Client: How does a small protein cover exposed leucine and isoleucine side chains while satisfying the charged and polar groups around them? That is the problem at this site on a bacterial HhH-GPD domain-containing protein.

The target sequence is: MSAQEELHSIDRPDEGNKYNNLELDEFMVFCILDTAVSYEKVCETFDALKKKHITTRIALLTRQDLIKPALKSVGYRWANQKTLYLKHFAHNKIDLKTATREELVKSVKGVGMKLASMFLRNTRGHEYAVLDVHTLRWLQKNYNFPDDEFKKMSYEKKEQYFIEAAEFLSTTPMELDLKIWQENRIGNRK

The starting minibinder is: MIDIAEMNLSPEERAELRAELDGIYEAAEDYLEWVEERGDDGEEKAALLEGMREIAARIEQLN

Predicted structure:
Amino acid sequence: MSAQEELHSIDRPDEGNKYNNLELDEFMVFCILDTAVSYEKVCETFDALKKKHITTRIALLTRQDLIKPALKSVGYRWANQKTLYLKHFAHNKIDLKTATREELVKSVKGVGMKLASMFLRNTRGHEYAVLDVHTLRWLQKNYNFPDDEFKKMSYEKKEQYFIEAAEFLSTTPMELDLKIWQENRIGNRK
Amino acid sequence: MIDIAEMNLSPEERAELRAELDGIYEAAEDYLEWVEERGDDGEEKAALLEGMREIAARIEQLN
């Protein structure tokens, strides 16, 4: 399959999804955990849940008593709140193979536009922009947007500008935000 | 389940745990209906049935 054909197939909700529903649950659990903590802490926390076999909605539902202890075992900052969010997700009948970004944001507690975009990009290969703090800072500087104008801009408007910047640079939103992350990691090592 | 057998539960604590497990089992039955309506591979259904058997075994230990 050519790169062009792959790009055209990526964003159809009922196609191209390689992951079964249990694997999709695991991606969503990772997303729910990814709030105001380092990537390394999210991974450590997810691994704690994985060791207890509570990374799917079915397992979260049937083993609810294990959730909070697992989160606390690694000192996860949001253990109380995310226990509630993971329990809510366990009862959520959203179909992760077909849910739109808007449906995810509306239905999954703890998941906003950034995390929903991350989920869809990782599981369906869609070229959504994942606009974290570093990416937003880069975008504002790249276009020289005034602070007040940029703050009022919707996520979708910022995303449109970021995708346009990636196209100008002959790259993808995913490759561009990786490059931005790497440049900030060197500059923000401490 | 070894974990329940090792717990020193009062009669009130046992009744509360049984009610909680009954509620989880009912939620799992509702979830199973949704999985079957959705139509998917059998891995999710098999995992759910295994989880329901685990809950049922814990309930039996409390009887």

Consultant: Every structure and binding outcome here is a prediction from modeled complexes, not a measurement. The binder meets the site with its second and third helices and the loop between them. Each variant is compared with the parent, the best design so far, and all swaps are in the binder.

Client: What's the binding outcome of E to D at position 44?

Consultant: A large predicted reduction. In helix 3, E44 lies against the target's L22 and I58, close to the like charge of its D25. Aspartate keeps the charge but is a carbon shorter, and the complex no longer models reliably. Reach probably matters here.

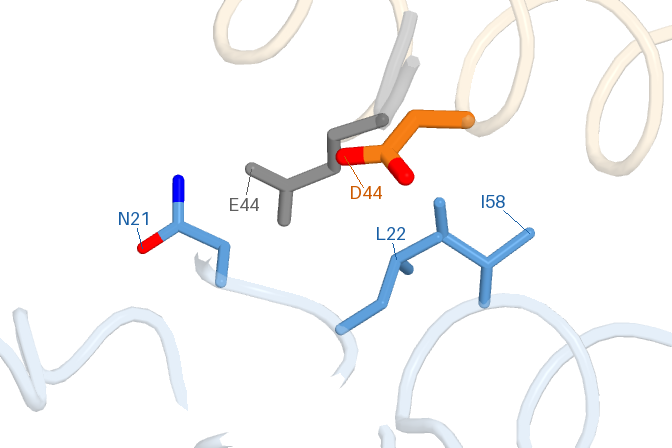
E to D at position 44 near target N21, L22 and I58, with the old side chain gray, the new one orange and target residues blue. In every panel, a dashed line is a polar contact in that particular model; a bond that most other predictions lack is treated as absent in the text.

Client: Good or bad for binding: A to K at position 47?

Consultant: Neither, by prediction, so the parent stays. This helix 3 alanine only grazes target I58, while lysine rests on target L22. Its flexible chain finds room without any evident benefit.

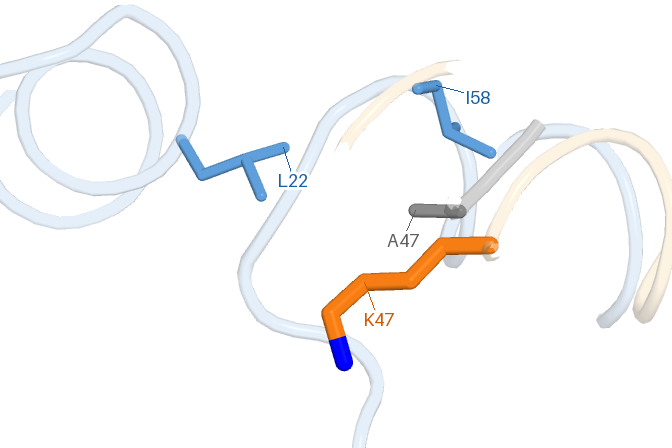
A to K at position 47, with target L22 and I58.

Client: Tell me whether D to Q at position 30 leaves binding better or worse than the parent's.

Consultant: Worse, in the prediction. D30 in helix 2 forms a salt bridge with target K93. Neutral glutamine cannot replace that charge pairing, which may be why the variant's placement becomes uncertain.

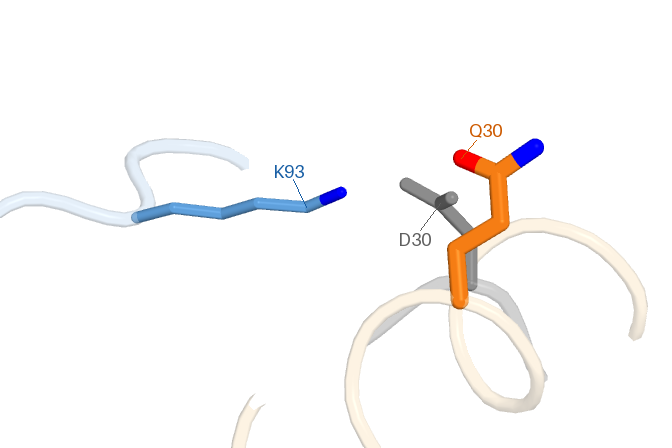
D to Q at position 30, with target K93.

Client: Evaluate Y to H at position 31 together with G to Q at position 51.

Consultant: The pair is expected to underperform the parent badly. Y31 in helix 2 hydrogen-bonds to target R57 and lies against both R57 and I58, while G51 in helix 3 just brushes target T62. No dependable pose emerges. Histidine's shorter reach or glutamine's added bulk could be responsible.

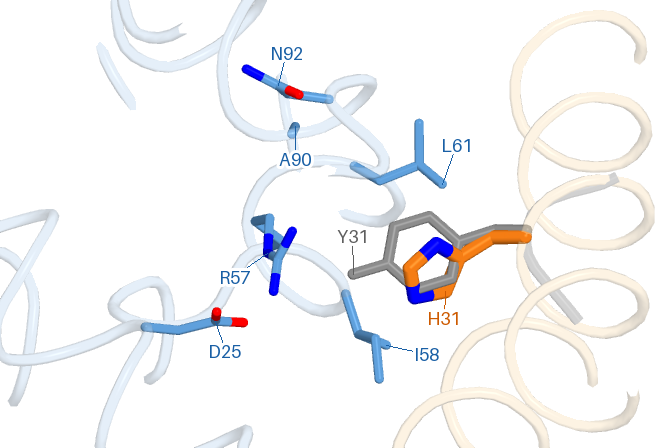
Y to H at position 31, overlaid on the parent's pose, with target R57, I58 and L61.

Client: What comes of I to A at position 24 with G to Y at position 51?

Consultant: A large drop in predicted binding, with no settled pose. Alanine gives up most of the helix 2 side chain that covers target L61, and tyrosine puts a big ring where glycine sits beside target T62. Position 51 may have little room, but neither variant tests it alone.

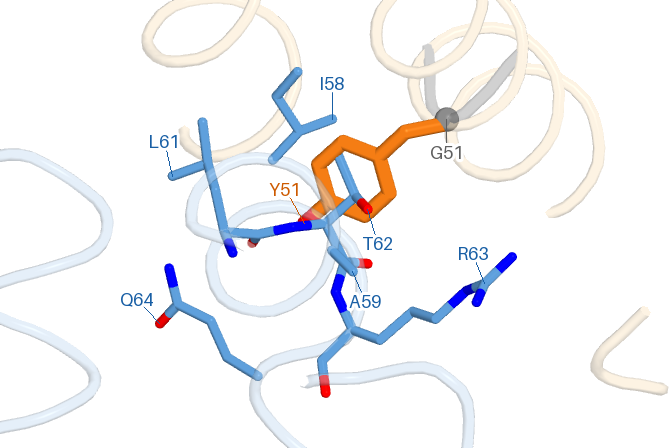
G to Y at position 51, overlaid on the parent's pose, with target I58, L61 and T62.

Client: Is E to Q at position 44 good or bad?

Consultant: Bad, according to the model. Glutamine keeps the length that reaches target L22 and I58 and removes the like charge near target D25, yet the pose becomes doubtful. The starting contacts don't explain that. Since aspartate also loses, both length and charge seem to count.

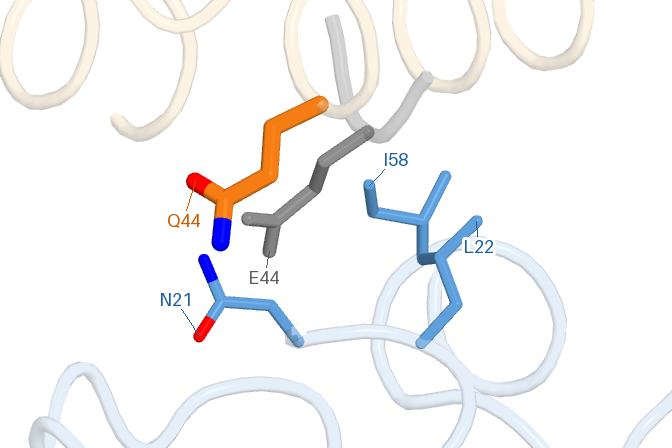
E to Q at position 44, with target N21, L22 and I58.

Client: Does R to Q at position 58 bind better or worse?

Consultant: Much worse, as computed. The binder's R58, in helix 3, makes a salt bridge with target D65. Glutamine is shorter and uncharged, and the model cannot place this variant with confidence, suggesting that the bridge anchors this end of the interface.

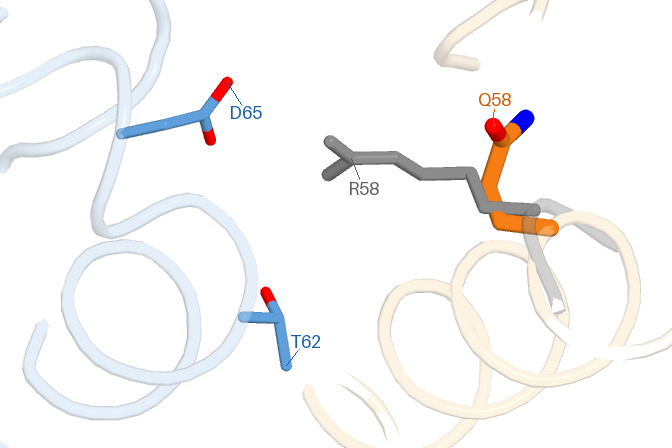
R to Q at position 58, overlaid on the parent's pose, with target T62 and D65.

Client: Evaluate I to V at position 24, D to E at position 30 and E to D at position 54.

Consultant: Together they are predicted to underperform the parent, with no clear docking arrangement. I24 covers target L61, while D30 and helix 3's E54 pair with target K93 and R63 respectively. Each swap preserves the chemistry but changes size by one carbon, so fit may be the problem, though I can't say where.

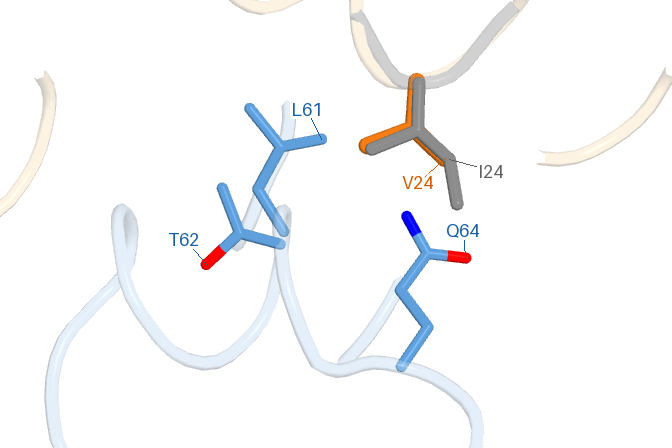
I to V at position 24, overlaid on the parent's pose, with target L61, T62 and Q64.

Client: What's the outcome of A to Y at position 27 plus R to Y at position 58?

Consultant: A steep predicted reduction, and an unresolved pose. A27 in helix 2 sits against target L61, where a ring may not fit. The other tyrosine removes the charge that pairs with target D65, as the earlier glutamine does, and that alone could account for the loss.

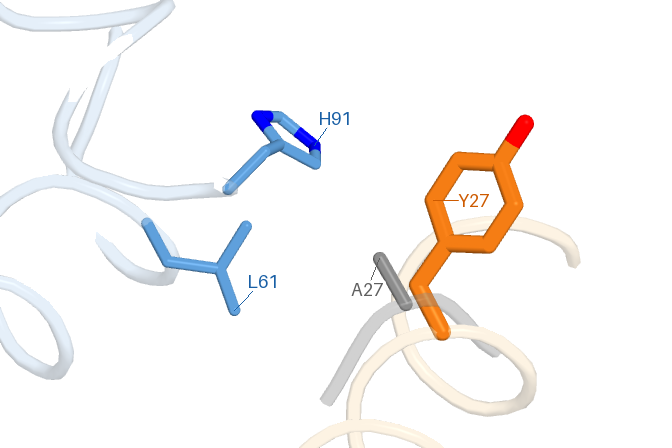
A to Y at position 27, overlaid on the parent's pose, with target L61 and H91.

Client: Good or bad: Y to F at position 31?

Consultant: Bad for predicted binding. Phenylalanine retains a ring that could lie on target R57 and I58, but lacks tyrosine's hydroxyl. The pose turns unreliable, so the hydrogen bond to R57 probably helps hold it.

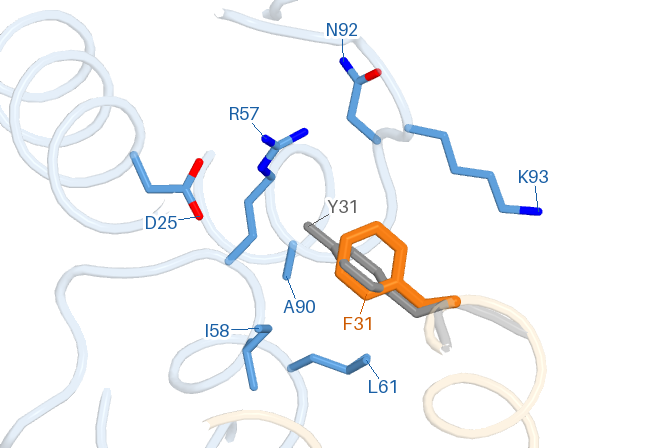
Y to F at position 31, overlaid on the parent's pose, with target D25, R57 and I58.

Client: Better or worse with D to F at position 40, E to D at position 43 and I to F at position 55?

Consultant: Far worse, the model predicts, with no trustworthy complex. In the binder's loop, D40 and E43 hydrogen-bond to target N21 and N20 respectively, and I55 in helix 3 rests on target T62. The swaps remove one polar group, shorten another and enlarge a packing residue, and their effects can't be separated.

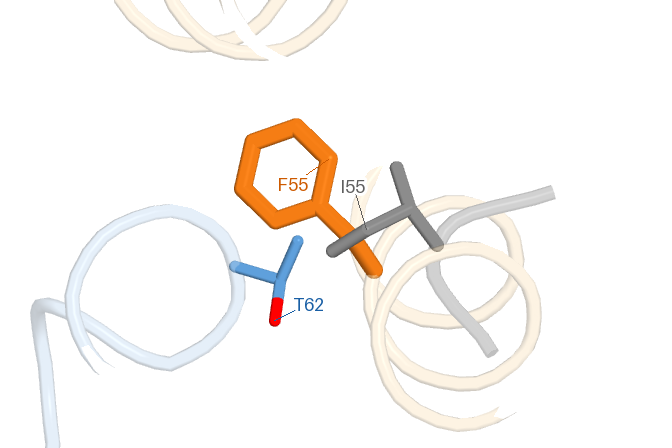
I to F at position 55, with target T62.

Client: Evaluate A to G at position 28, E to G at position 44 and L to I at position 48.

Consultant: This variant is expected to fall far below the parent, and its position on the target is unclear. A28 in helix 2 skims target L61, and L48 in helix 3 contacts target I58. Glycine at 44 removes the side chain lying on target L22 and I58, and both glycines could loosen their helices. No single swap can be blamed.

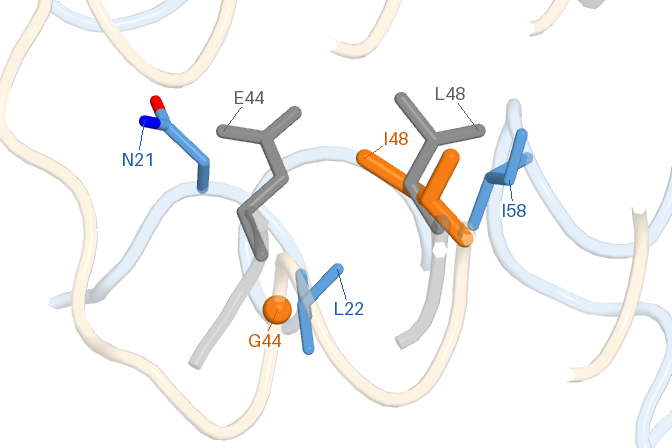
E to G at position 44 and L to I at position 48, with target N21, L22 and I58.

Client: What's the outcome of W to F at position 34 with E to S at position 43?

Consultant: A predicted improvement, and this becomes the parent. W34 in helix 2 spans target K93, I94 and D95, whereas phenylalanine lies on K93 alone. Serine drops the hydrogen bond to target N20 and only brushes N20 and L22. However, binder D41 now hydrogen-bonds to N20, and binder D40 to the backbone of target N21. The smaller side chains may let the loop settle better.

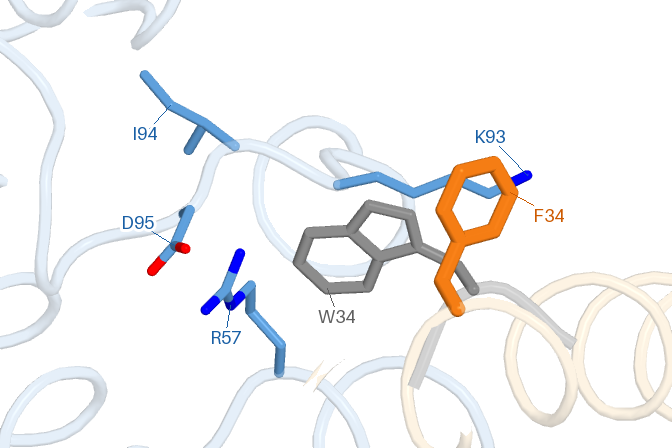
W to F at position 34, with target R57, K93, I94 and D95.

Client: Good or bad: I to S at position 55?

Consultant: Very bad, by prediction. Isoleucine lies against target T62, whose methyl group suits a nonpolar neighbor. Small, polar serine offers little such surface, which plausibly explains why no convincing pose remains.

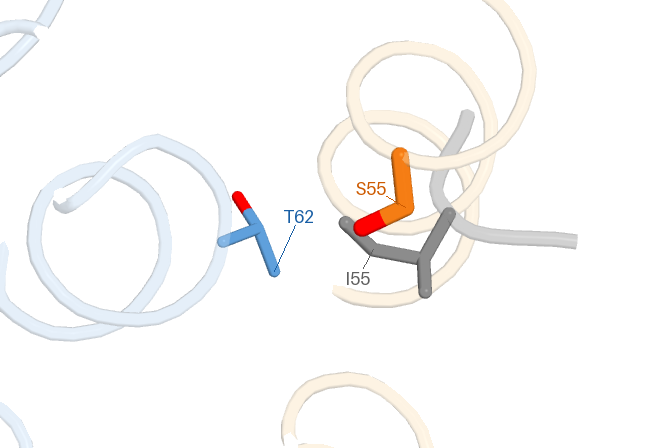
I to S at position 55, overlaid on the parent's pose, with target T62.

Client: Tell me how binding compares after E to K at position 33, L to V at position 48 and Q to A at position 61.

Consultant: It is predicted to be better, so all three carry forward. Valine keeps leucine's contact with target I58, while binder positions 33 and 61, in helices 2 and 3, have no steady target contact before or after. Binder R38 gains a salt bridge with target D95, F34 reaches D95 too, and A47 meets target L22. The loop's recent hydrogen bonds disappear, as does E44's contact with I58. These shifts don't single out a cause.

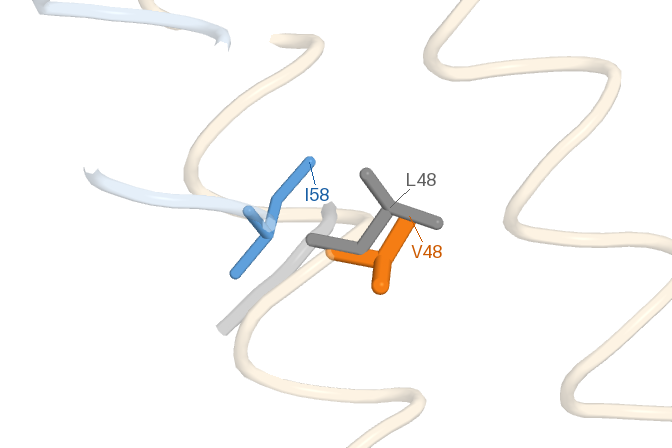
L to V at position 48, with target I58.

Client: Evaluate A to L at position 28.

Consultant: It is predicted to outperform the parent by a wide margin, and replaces it. Alanine only skims target I58 and L61, but leucine packs against L61, probably burying more of that nonpolar surface. Binder Y31 gains packing on I58, and binder D41 on target N20 and K97. The gain comes even though binder I24 leaves L61, and F34 and R38 lose their packing and salt bridge, respectively, with target D95.

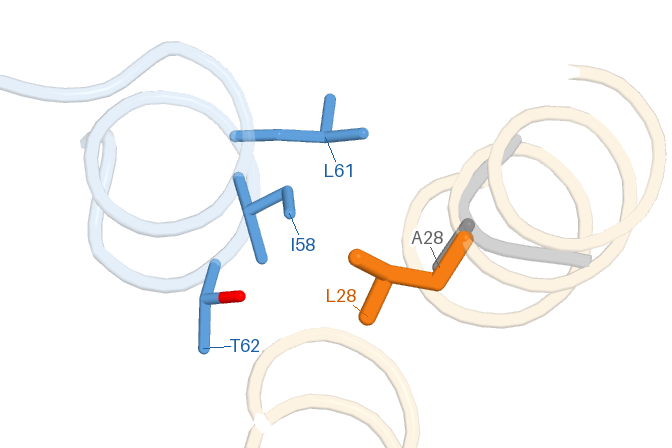
A to L at position 28, with target I58, L61 and T62.

Client: What results from A to F at position 27, D to N at position 41 and E to A at position 44?

Consultant: A large computed reduction, with no credible pose. Phenylalanine may crowd target L61. D41 touches target N20, bonds backbone to backbone with N21 and forms a salt bridge with K97, which asparagine cannot make. Alanine gives up the side chain of E44, which here hydrogen-bonds to target N21 and lies on N21, L22 and I58. Any of these could contribute.

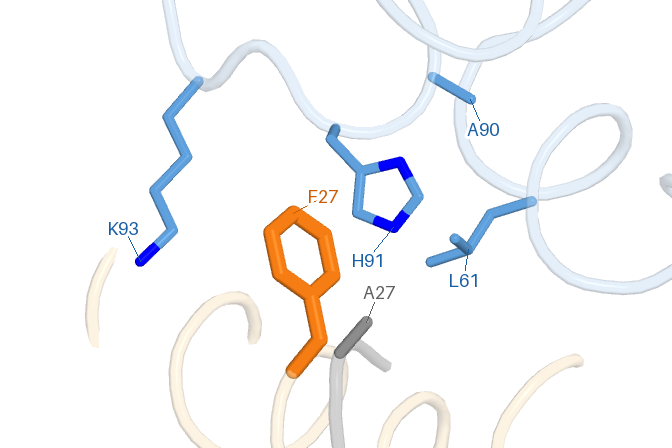
A to F at position 27, with target L61, A90, H91 and K93.

Client: Good or bad: F to G at position 34, D to S at position 41 and G to T at position 42?

Consultant: Decidedly bad, in the prediction. Glycine loses the ring's contact with target K93. Serine merely grazes target N20, without aspartate's links to N21 and K97, and threonine loses the loop glycine's light touch on N20 and L22. Binder Y31 also loses its hydrogen bond to target R57, and E44 its packing on I58. Binder I24 returns to target L61, and R38 and D40 pair with target D95 and K97, but apparently without compensating.

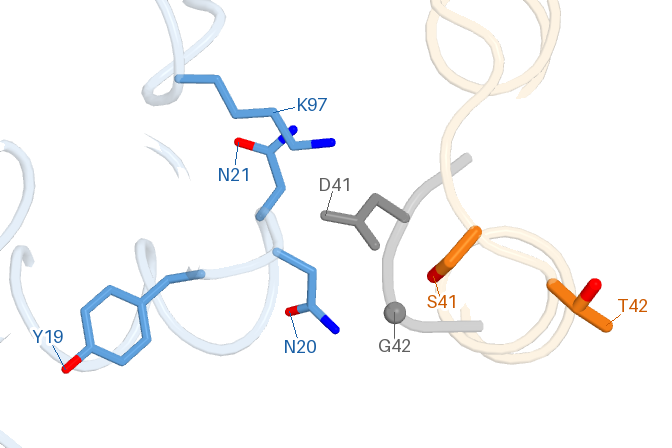
D to S at position 41 and G to T at position 42, with target Y19, N20, N21 and K97.

Client: Which design comes out best overall?

Consultant: The one that adds L28 to the earlier K33, F34, S43, V48 and A61. It is predicted to bind far better than the start, with a confidently modeled interface.

Its sequence is: MIDIAEMNLSPEERAELRAELDGIYEALEDYLKFVEERGDDGSEKAAVLEGMREIAARIEALN

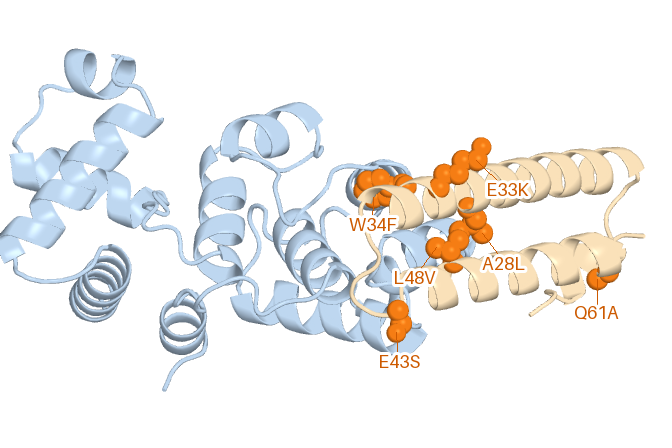
The final complex, with the target pale blue, the binder pale orange and side chains that differ from the start as orange spheres.

Client: So what does this target want from a binder?

Consultant: The predictions favor nonpolar cover for its exposed patch: leucine at binder position 28 beside A27 on target L61, A47 and V48 on target I58, and isoleucine at 55 on target T62. Around that, they favor tyrosine at 31 for its hydrogen bond to target R57, glutamate at 44 against target N21, L22 and I58, arginine at 58 for target D65, and probably aspartate at 30. The best design also sets F34 on target K93 and pairs D41 with target K97 and E54 with target R63, though none of those is tested alone.

The predictions argue against shortening or neutralizing binder E44, removing Y31's hydroxyl or R58's charge, and putting a small polar residue at 55. Rings at 27 and larger residues at 51 also look risky, but that evidence comes only from combined swaps.